The target was an ABM domain-containing protein from Hoyosella: MVVTVLEGIVPIDKWDEFTANYKAVTSAKLPPEMIETYLVHGTTNLSSWRILTYWHSREALEEYRRSVDTPGGILLFRSVGVEPRLTIFDVAGHASNAEQGSMA

The starting binder was a nanobody, numbered sequentially along its chain: DVQLVESGGGVVQPGGSLRLSCVASGYTSIFPIVGWYRQAPGKEREKVAHINLMGSTEYADSAKGRFTISRDESKNTVYLQMNSLRPEDTAAYYCRAELTSGKLEYWGQGTLVTVSS

The site comprised two helical stretches of the target, E17 to T26 and G72 to S79, together with helical Y64 and the loops at A28 to P31 and V68 to T70. In the binder's CDR2, L53 rested on target V25, L75 and L76, M54 lay among V25, T26, P31 and M34, and N52 and S56 hydrogen-bonded to the backbone of V25 and K29. CDR1 reached target N21, R78 and S79, CDR3 met A20 and N21, and framework D72 and E73 sat near the like-charged target D69.

All complexes here were modelled, so structures and outcomes alike are predictions rather than measurements. Each design was made by swapping binder residues in the best design so far, the incumbent, and was compared with it.

## Design 1

For the T28->I + S101->R variant, predicted affinity declined. In CDR1, T28 had only grazed target S79, while in CDR3, S101 had hydrogen-bonded to the backbone of target A20. Arginine may have been too large so close to the helix, but the variant could not be placed reliably, and neither swap was tested alone.

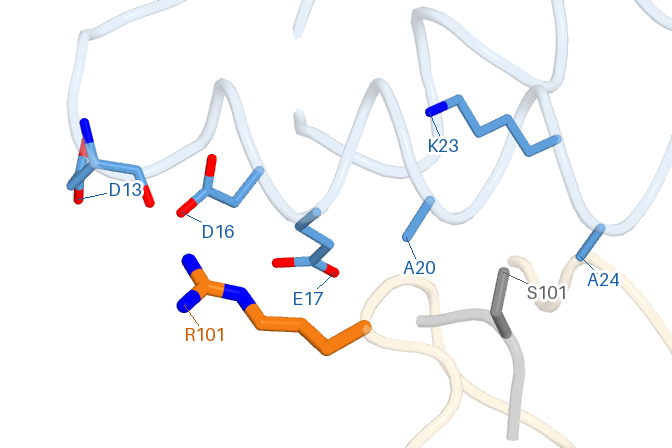
S101->R laid onto the earlier pose near target E17, A20 and A24, with the old side chain gray, the new one orange and target residues blue. Here and below, any dashes link polar atoms that lie close in one sampled model; some don't hold up in repeat predictions, and the text doesn't count them.

## Design 2

L53->N had a predicted consequence for complex formation: a loss. Leucine had covered target V25, L75 and L76, and with asparagine no dependable pose emerged. A polar amide is costly to strip of water, and this hydrocarbon patch probably offered it nothing in return.

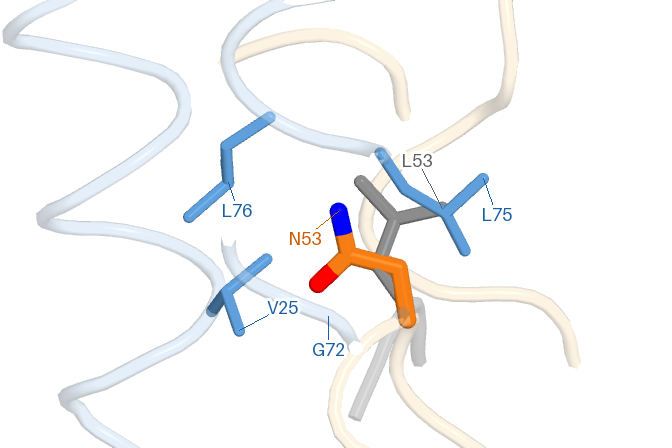
L53->N beside target V25, L75 and L76.

## Design 3

After I30->L + P32->Q + L53->M, the binder was expected to bind more loosely. I30 had lain against target R78 and S79, P32 against N21, and L53 on the hydrophobic patch. Contacts in both CDR1 and CDR2 were altered at once, and the uncertain model could not show which mattered.

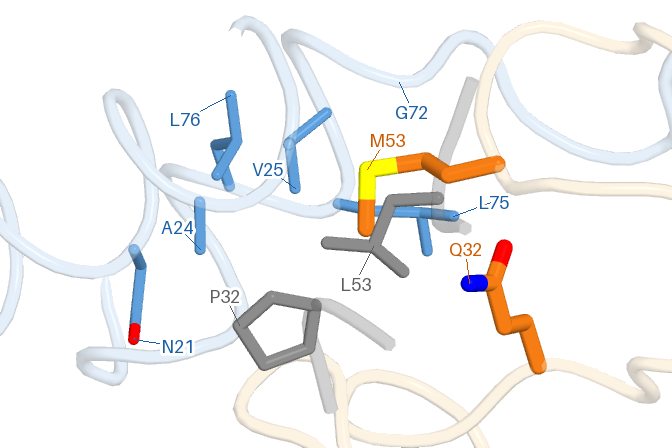
L53->M and P32->Q near target N21, V25, L75 and L76.

## Design 4

The predicted effect of L53->I + T100->R on binding was negative. T100 had touched target A20 and bonded through its backbone to N21. Isoleucine kept position 53 hydrophobic but moved its branch point, while arginine added length and charge to CDR3. With no trustworthy pose, the cause stayed open.

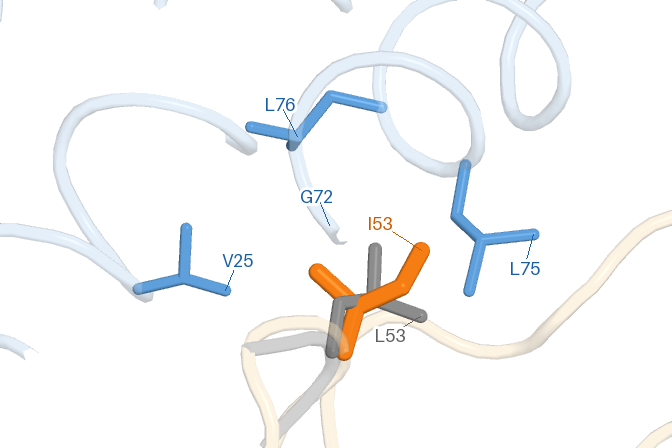
L53->I facing target V25, L75 and L76.

## Design 5

For the L53->I + M54->L + T100->R variant, computed affinity fell. The additional swap replaced a methionine that had nestled among target V25, T26, P31 and M34, its backbone bonded to Y64. The complex again remained unresolved, which said little about leucine itself.

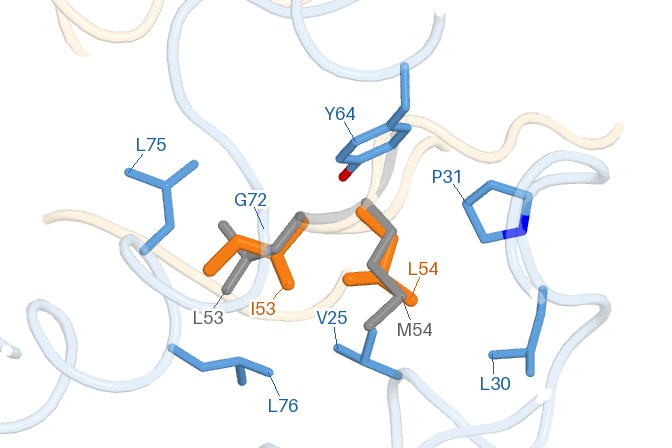
M54->L and L53->I near target V25, P31, Y64 and L75.

## Design 6

S29->T + M54->L brought a predicted gain in complex formation. Binder position 29 made no lasting contact before or after. L54 kept target V25, P31 and the backbone bond to Y64, and traded T26 and M34 for G72, while neighbouring L53 slipped off V25. Compact, branched leucine may have fitted this hollow better than flexible methionine, though the swaps were not separated. Both were carried forward.

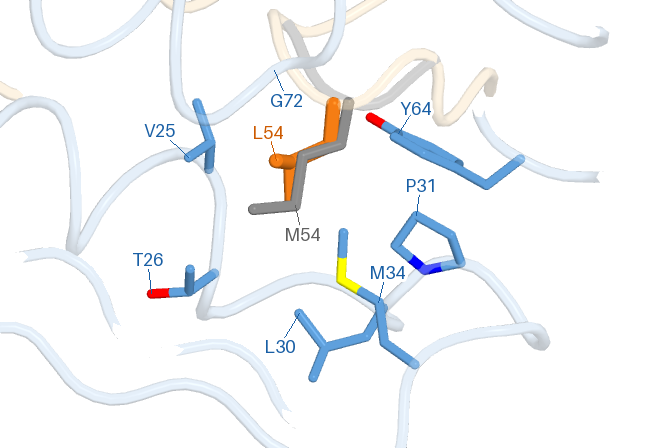
M54->L among target V25, T26, P31, M34, Y64 and G72.

## Design 7

After L54->S, the binder was predicted to bind far more loosely, and its position became uncertain. Serine could in principle still make the backbone bond to target Y64, but was too small and polar to cover V25, P31 and G72. Side-chain burial therefore seemed central here.

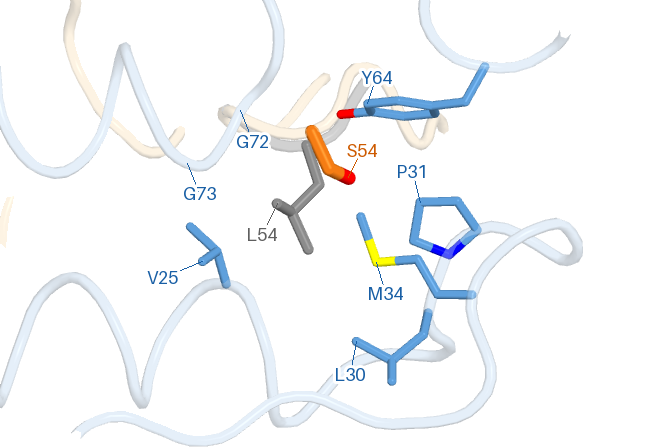
L54->S laid onto the earlier pose near target V25, P31, Y64 and G72.

## Design 8

The modelled effect of P32->E + L54->N + L99->A was strongly negative, with no credible pose. The swaps put a charge where P32 had met target N21, made position 54 polar, and trimmed a CDR3 leucine that had brushed E17 and N21. The result agreed with a need for hydrophobicity at 54 without isolating it.

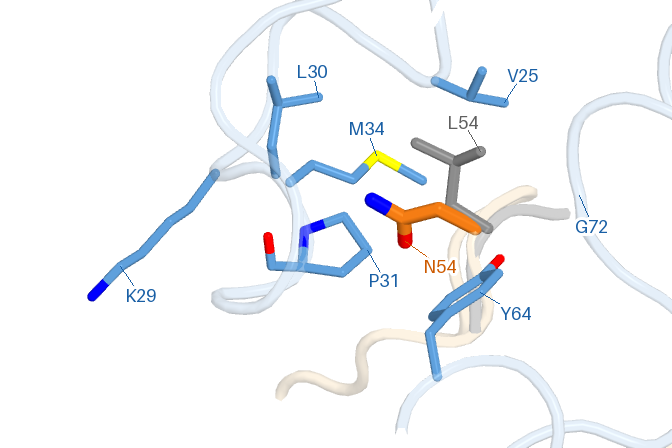
L54->N laid onto the earlier pose near target V25, P31, M34 and Y64.

## Design 9

For the L53->Y variant, predicted affinity dropped sharply. Leucine had sat on target L75 and L76, whereas the tyrosine variant found no convincing placement. Taken with asparagine, this suggested that the patch favored an aliphatic side chain of moderate size over a polar group or a broad ring.

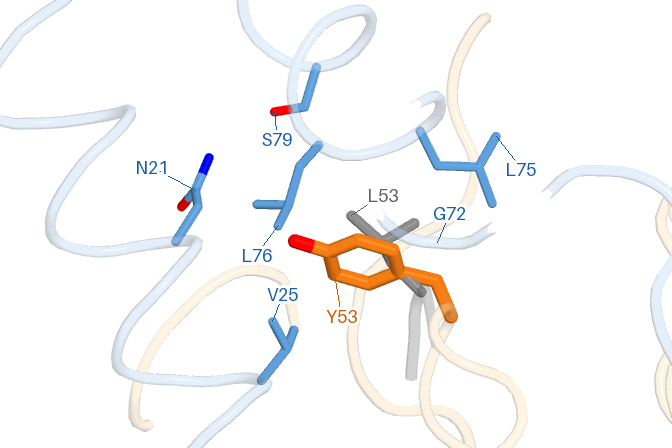
L53->Y against target V25, G72, L75 and L76.

## Design 10

S101->G yielded a gain in modelled binding. Serine's hydrogen bond to the backbone of target A20 disappeared, and glycine only skimmed A20, N21 and A24. Elsewhere, binder E73 gained a hydrogen bond to target T70. Removing the side chain may have let CDR3 settle more easily against the helix, outweighing the lost bond. This design became the incumbent.

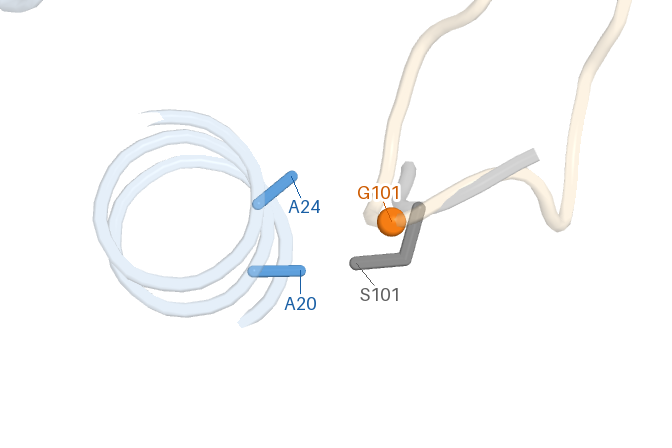
S101->G beside target A20 and A24.

## Design 11

After N52->G + L53->I, much looser binding was expected. N52 had both leaned on target V25 and hydrogen-bonded to its backbone, and L53 had covered L75 and L76. Glycine removed the amide and loosened the loop, a plausible cause, but the model was unreliable and the second swap clouded the reading.

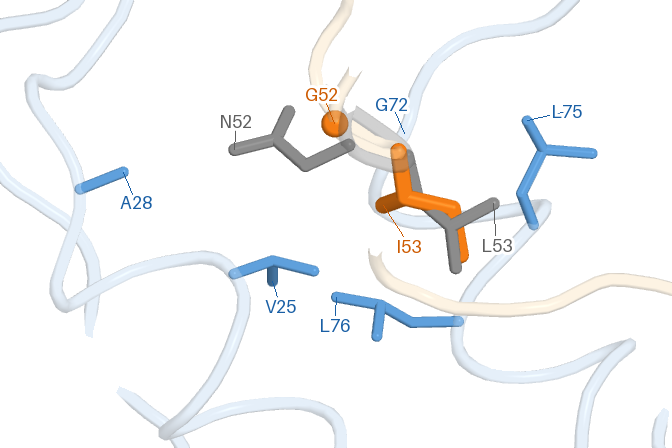
L53->I and N52->G near target V25, A28, L75 and L76.

## Design 12

The predicted effect of G55->E was strongly negative. This CDR2 glycine had made no persistent contact, and the variant had no settled pose, so contacts gave no explanation. Glycine may have permitted a turn that other residues strain, and a new acid near target D69 could have added repulsion.

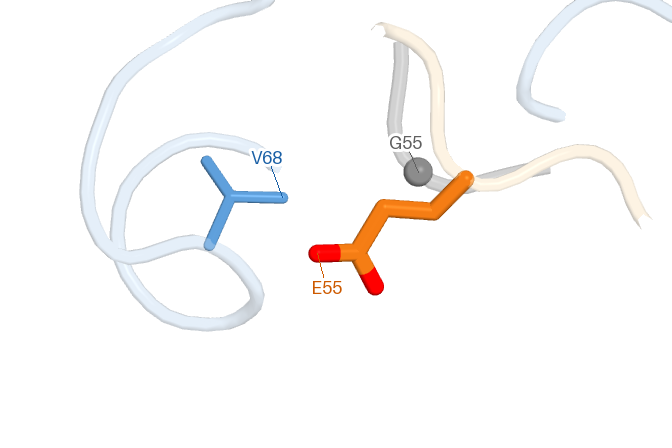
G55->E near target V68.

## Design 13

For the L53->I + L99->Y variant, predicted affinity held roughly steady. I53 kept target L75 and L76 and also reached V25. Where L99 had scarcely met the target, tyrosine lay against E17, N21 and S79, hydrogen-bonding to E17 and the S79 backbone. The extra contacts brought no clear advantage, and the incumbent stayed.

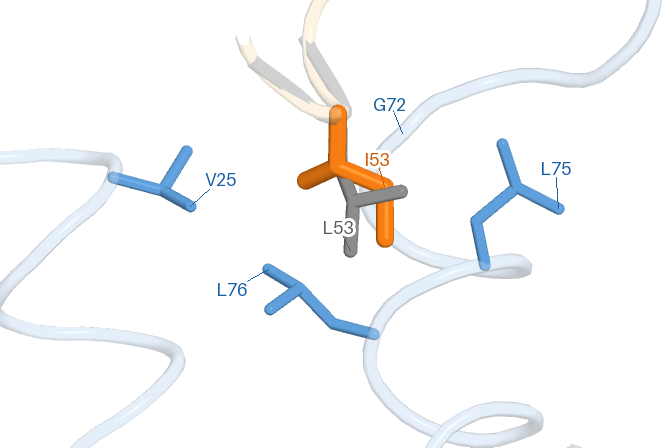
L53->I on target V25, L75 and L76.

## Design 14

I30->Y + N52->A meant a large predicted loss in complex formation. A bulky ring replaced the isoleucine against target R78 and S79, and alanine removed the amide that had bonded to the V25 backbone. No pose could be trusted. As in design 11, losing N52 accompanied a steep fall, though again alongside another swap.

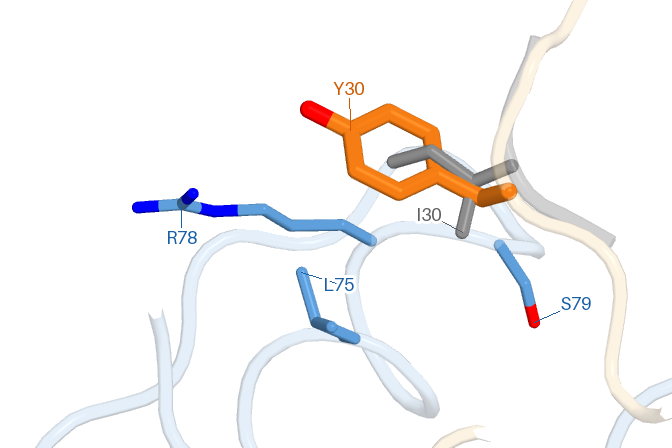
I30->Y near target L75, R78 and S79.

## Design 15

After G55->Y, the binder was predicted to bind more loosely. Tyrosine made new contacts with target V68, T70 and L75 and bonded to the T70 backbone, and binder L53 regained V25. However, L54 lost its backbone bond to target Y64. As with glutamate, a side chain at 55 may have distorted the turn that positioned L54.

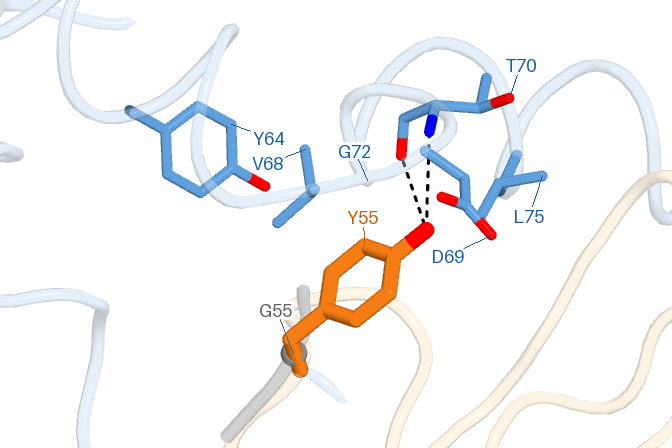
G55->Y among target Y64, V68, T70 and L75.

## Design 16

The computed effect of F31->P + P32->L was positive. Binder position 31 made no stable contact either way, while L32 kept target N21 and extended to V25. Binder T29 gained target S79, E73 met D69, and the G101 backbone bonded to N21. Meanwhile, I30 left R78 and S79, and N52 stopped leaning on V25. Shifting the proline probably reshaped CDR1 and let leucine reach the hydrophobic patch. The pair was carried forward.

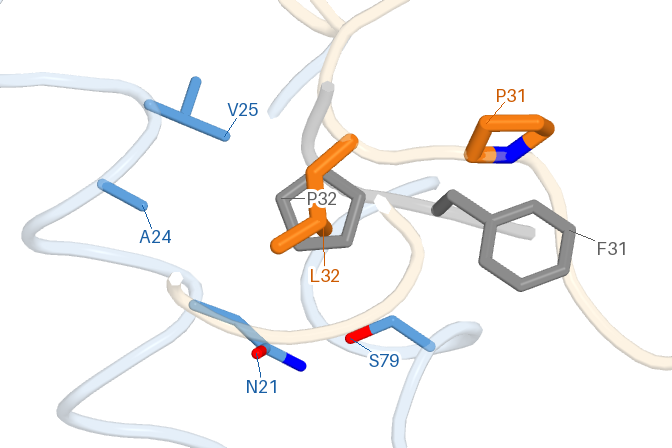
P32->L and F31->P near target N21, V25 and S79.

## Design 17

For the L32->P + L54->M + G101->S variant, predicted affinity declined steeply. These swaps restored starting residues: P32 no longer reached target V25, M54 traded G72 for M34, and S101 lacked glycine's backbone bond to N21. Binder Y27 and T28 gained hydrogen bonds, but T29 left target S79, I30 left L75, and E73 lost its bond to T70. The new bonds apparently could not offset the combined losses.

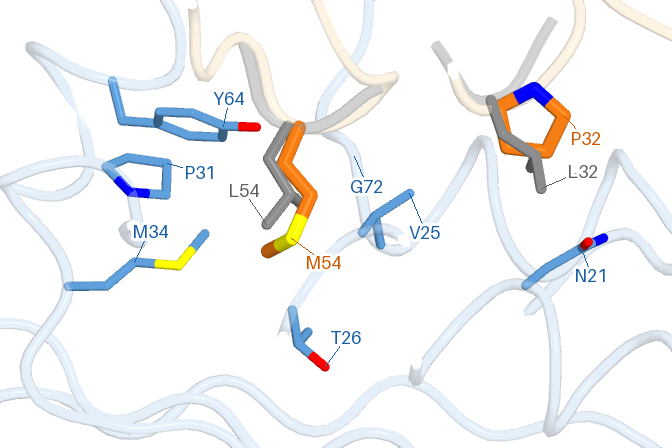
L54->M and L32->P near target N21, V25, P31 and M34.

## Design 18

L53->I + L99->Y + T100->R produced a predicted gain. I53 covered target V25, L75 and L76 just as leucine had, Y99 held no steady contact, and R100 lay against E17 as threonine had. Binder N52 leaned on V25 again. Arginine may have complemented the acidic E17, but no salt bridge appeared, and the contacts explained little. These swaps had not helped in earlier combinations, so their value seemed to depend on context. The design became the incumbent.

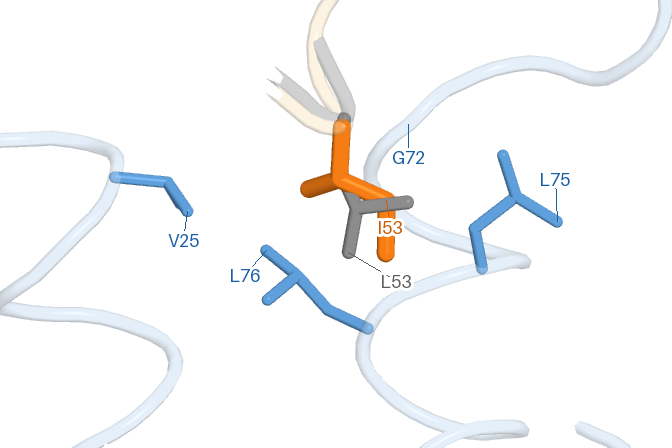
L53->I against target V25, G72, L75 and L76.

## Design 19

After N52->F + G55->P, the binder was expected to bind far more loosely. F52 touched target V25 and A28 but could not keep the hydrogen bond to the V25 backbone. P55 pressed on V68, which glycine had only brushed. Binder L54 gained target T26, while E73 lost its backbone bond to D69. Added packing seemingly failed to repay lost hydrogen bonds and a stiffened turn.

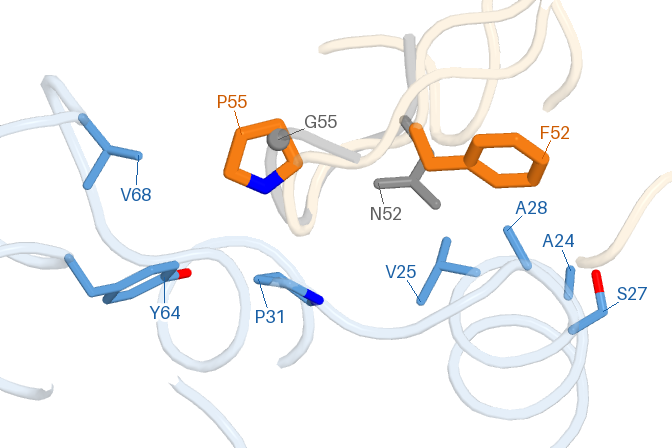
N52->F and G55->P near target V25, A28 and V68.

## The final design and its target

The best overall was design 18, predicted to bind far better than the start and modelled with a confident interface: DVQLVESGGGVVQPGGSLRLSCVASGYTTIPLIVGWYRQAPGKEREKVAHINILGSTEYADSAKGRFTISRDESKNTVYLQMNSLRPEDTAAYYCRAEYRGGKLEYWGQGTLVTVSS

It carried S29->T + F31->P + P32->L + L53->I + M54->L + L99->Y + T100->R + S101->G.

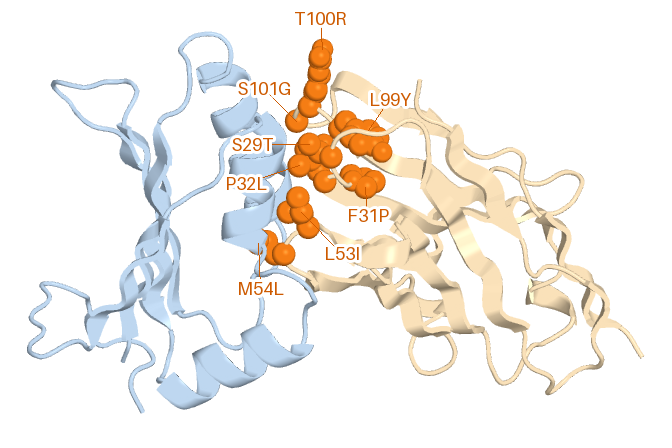
The final complex, with the target pale blue, the binder pale orange and side chains that differ from the start as orange spheres.

The predictions favored aliphatic side chains gathered around target V25: leucine at binder 32, leucine or isoleucine at 53 reaching L75 and L76, and leucine at 54 reaching P31 and G72. Hydrogen bonds framed this core, from binder N52 and S56 to the backbone of target V25 and K29, and from the L54 backbone to target Y64. At the edges, binder T29 met target S79, I30 met L75, and E73 bonded to T70 and the D69 backbone despite the nearby like charges. In CDR3, the models preferred glycine at 101 beside target N21 and, in the final context, accepted arginine at 100 beside E17.

They disfavored polar residues at binder 53 or 54, tyrosine at 53, and every replacement tried for G55 or N52, although N52 was never swapped alone. Extra contacts did not by themselves improve predicted binding, particularly when they came at the cost of the hydrogen bonds holding CDR2 against the target.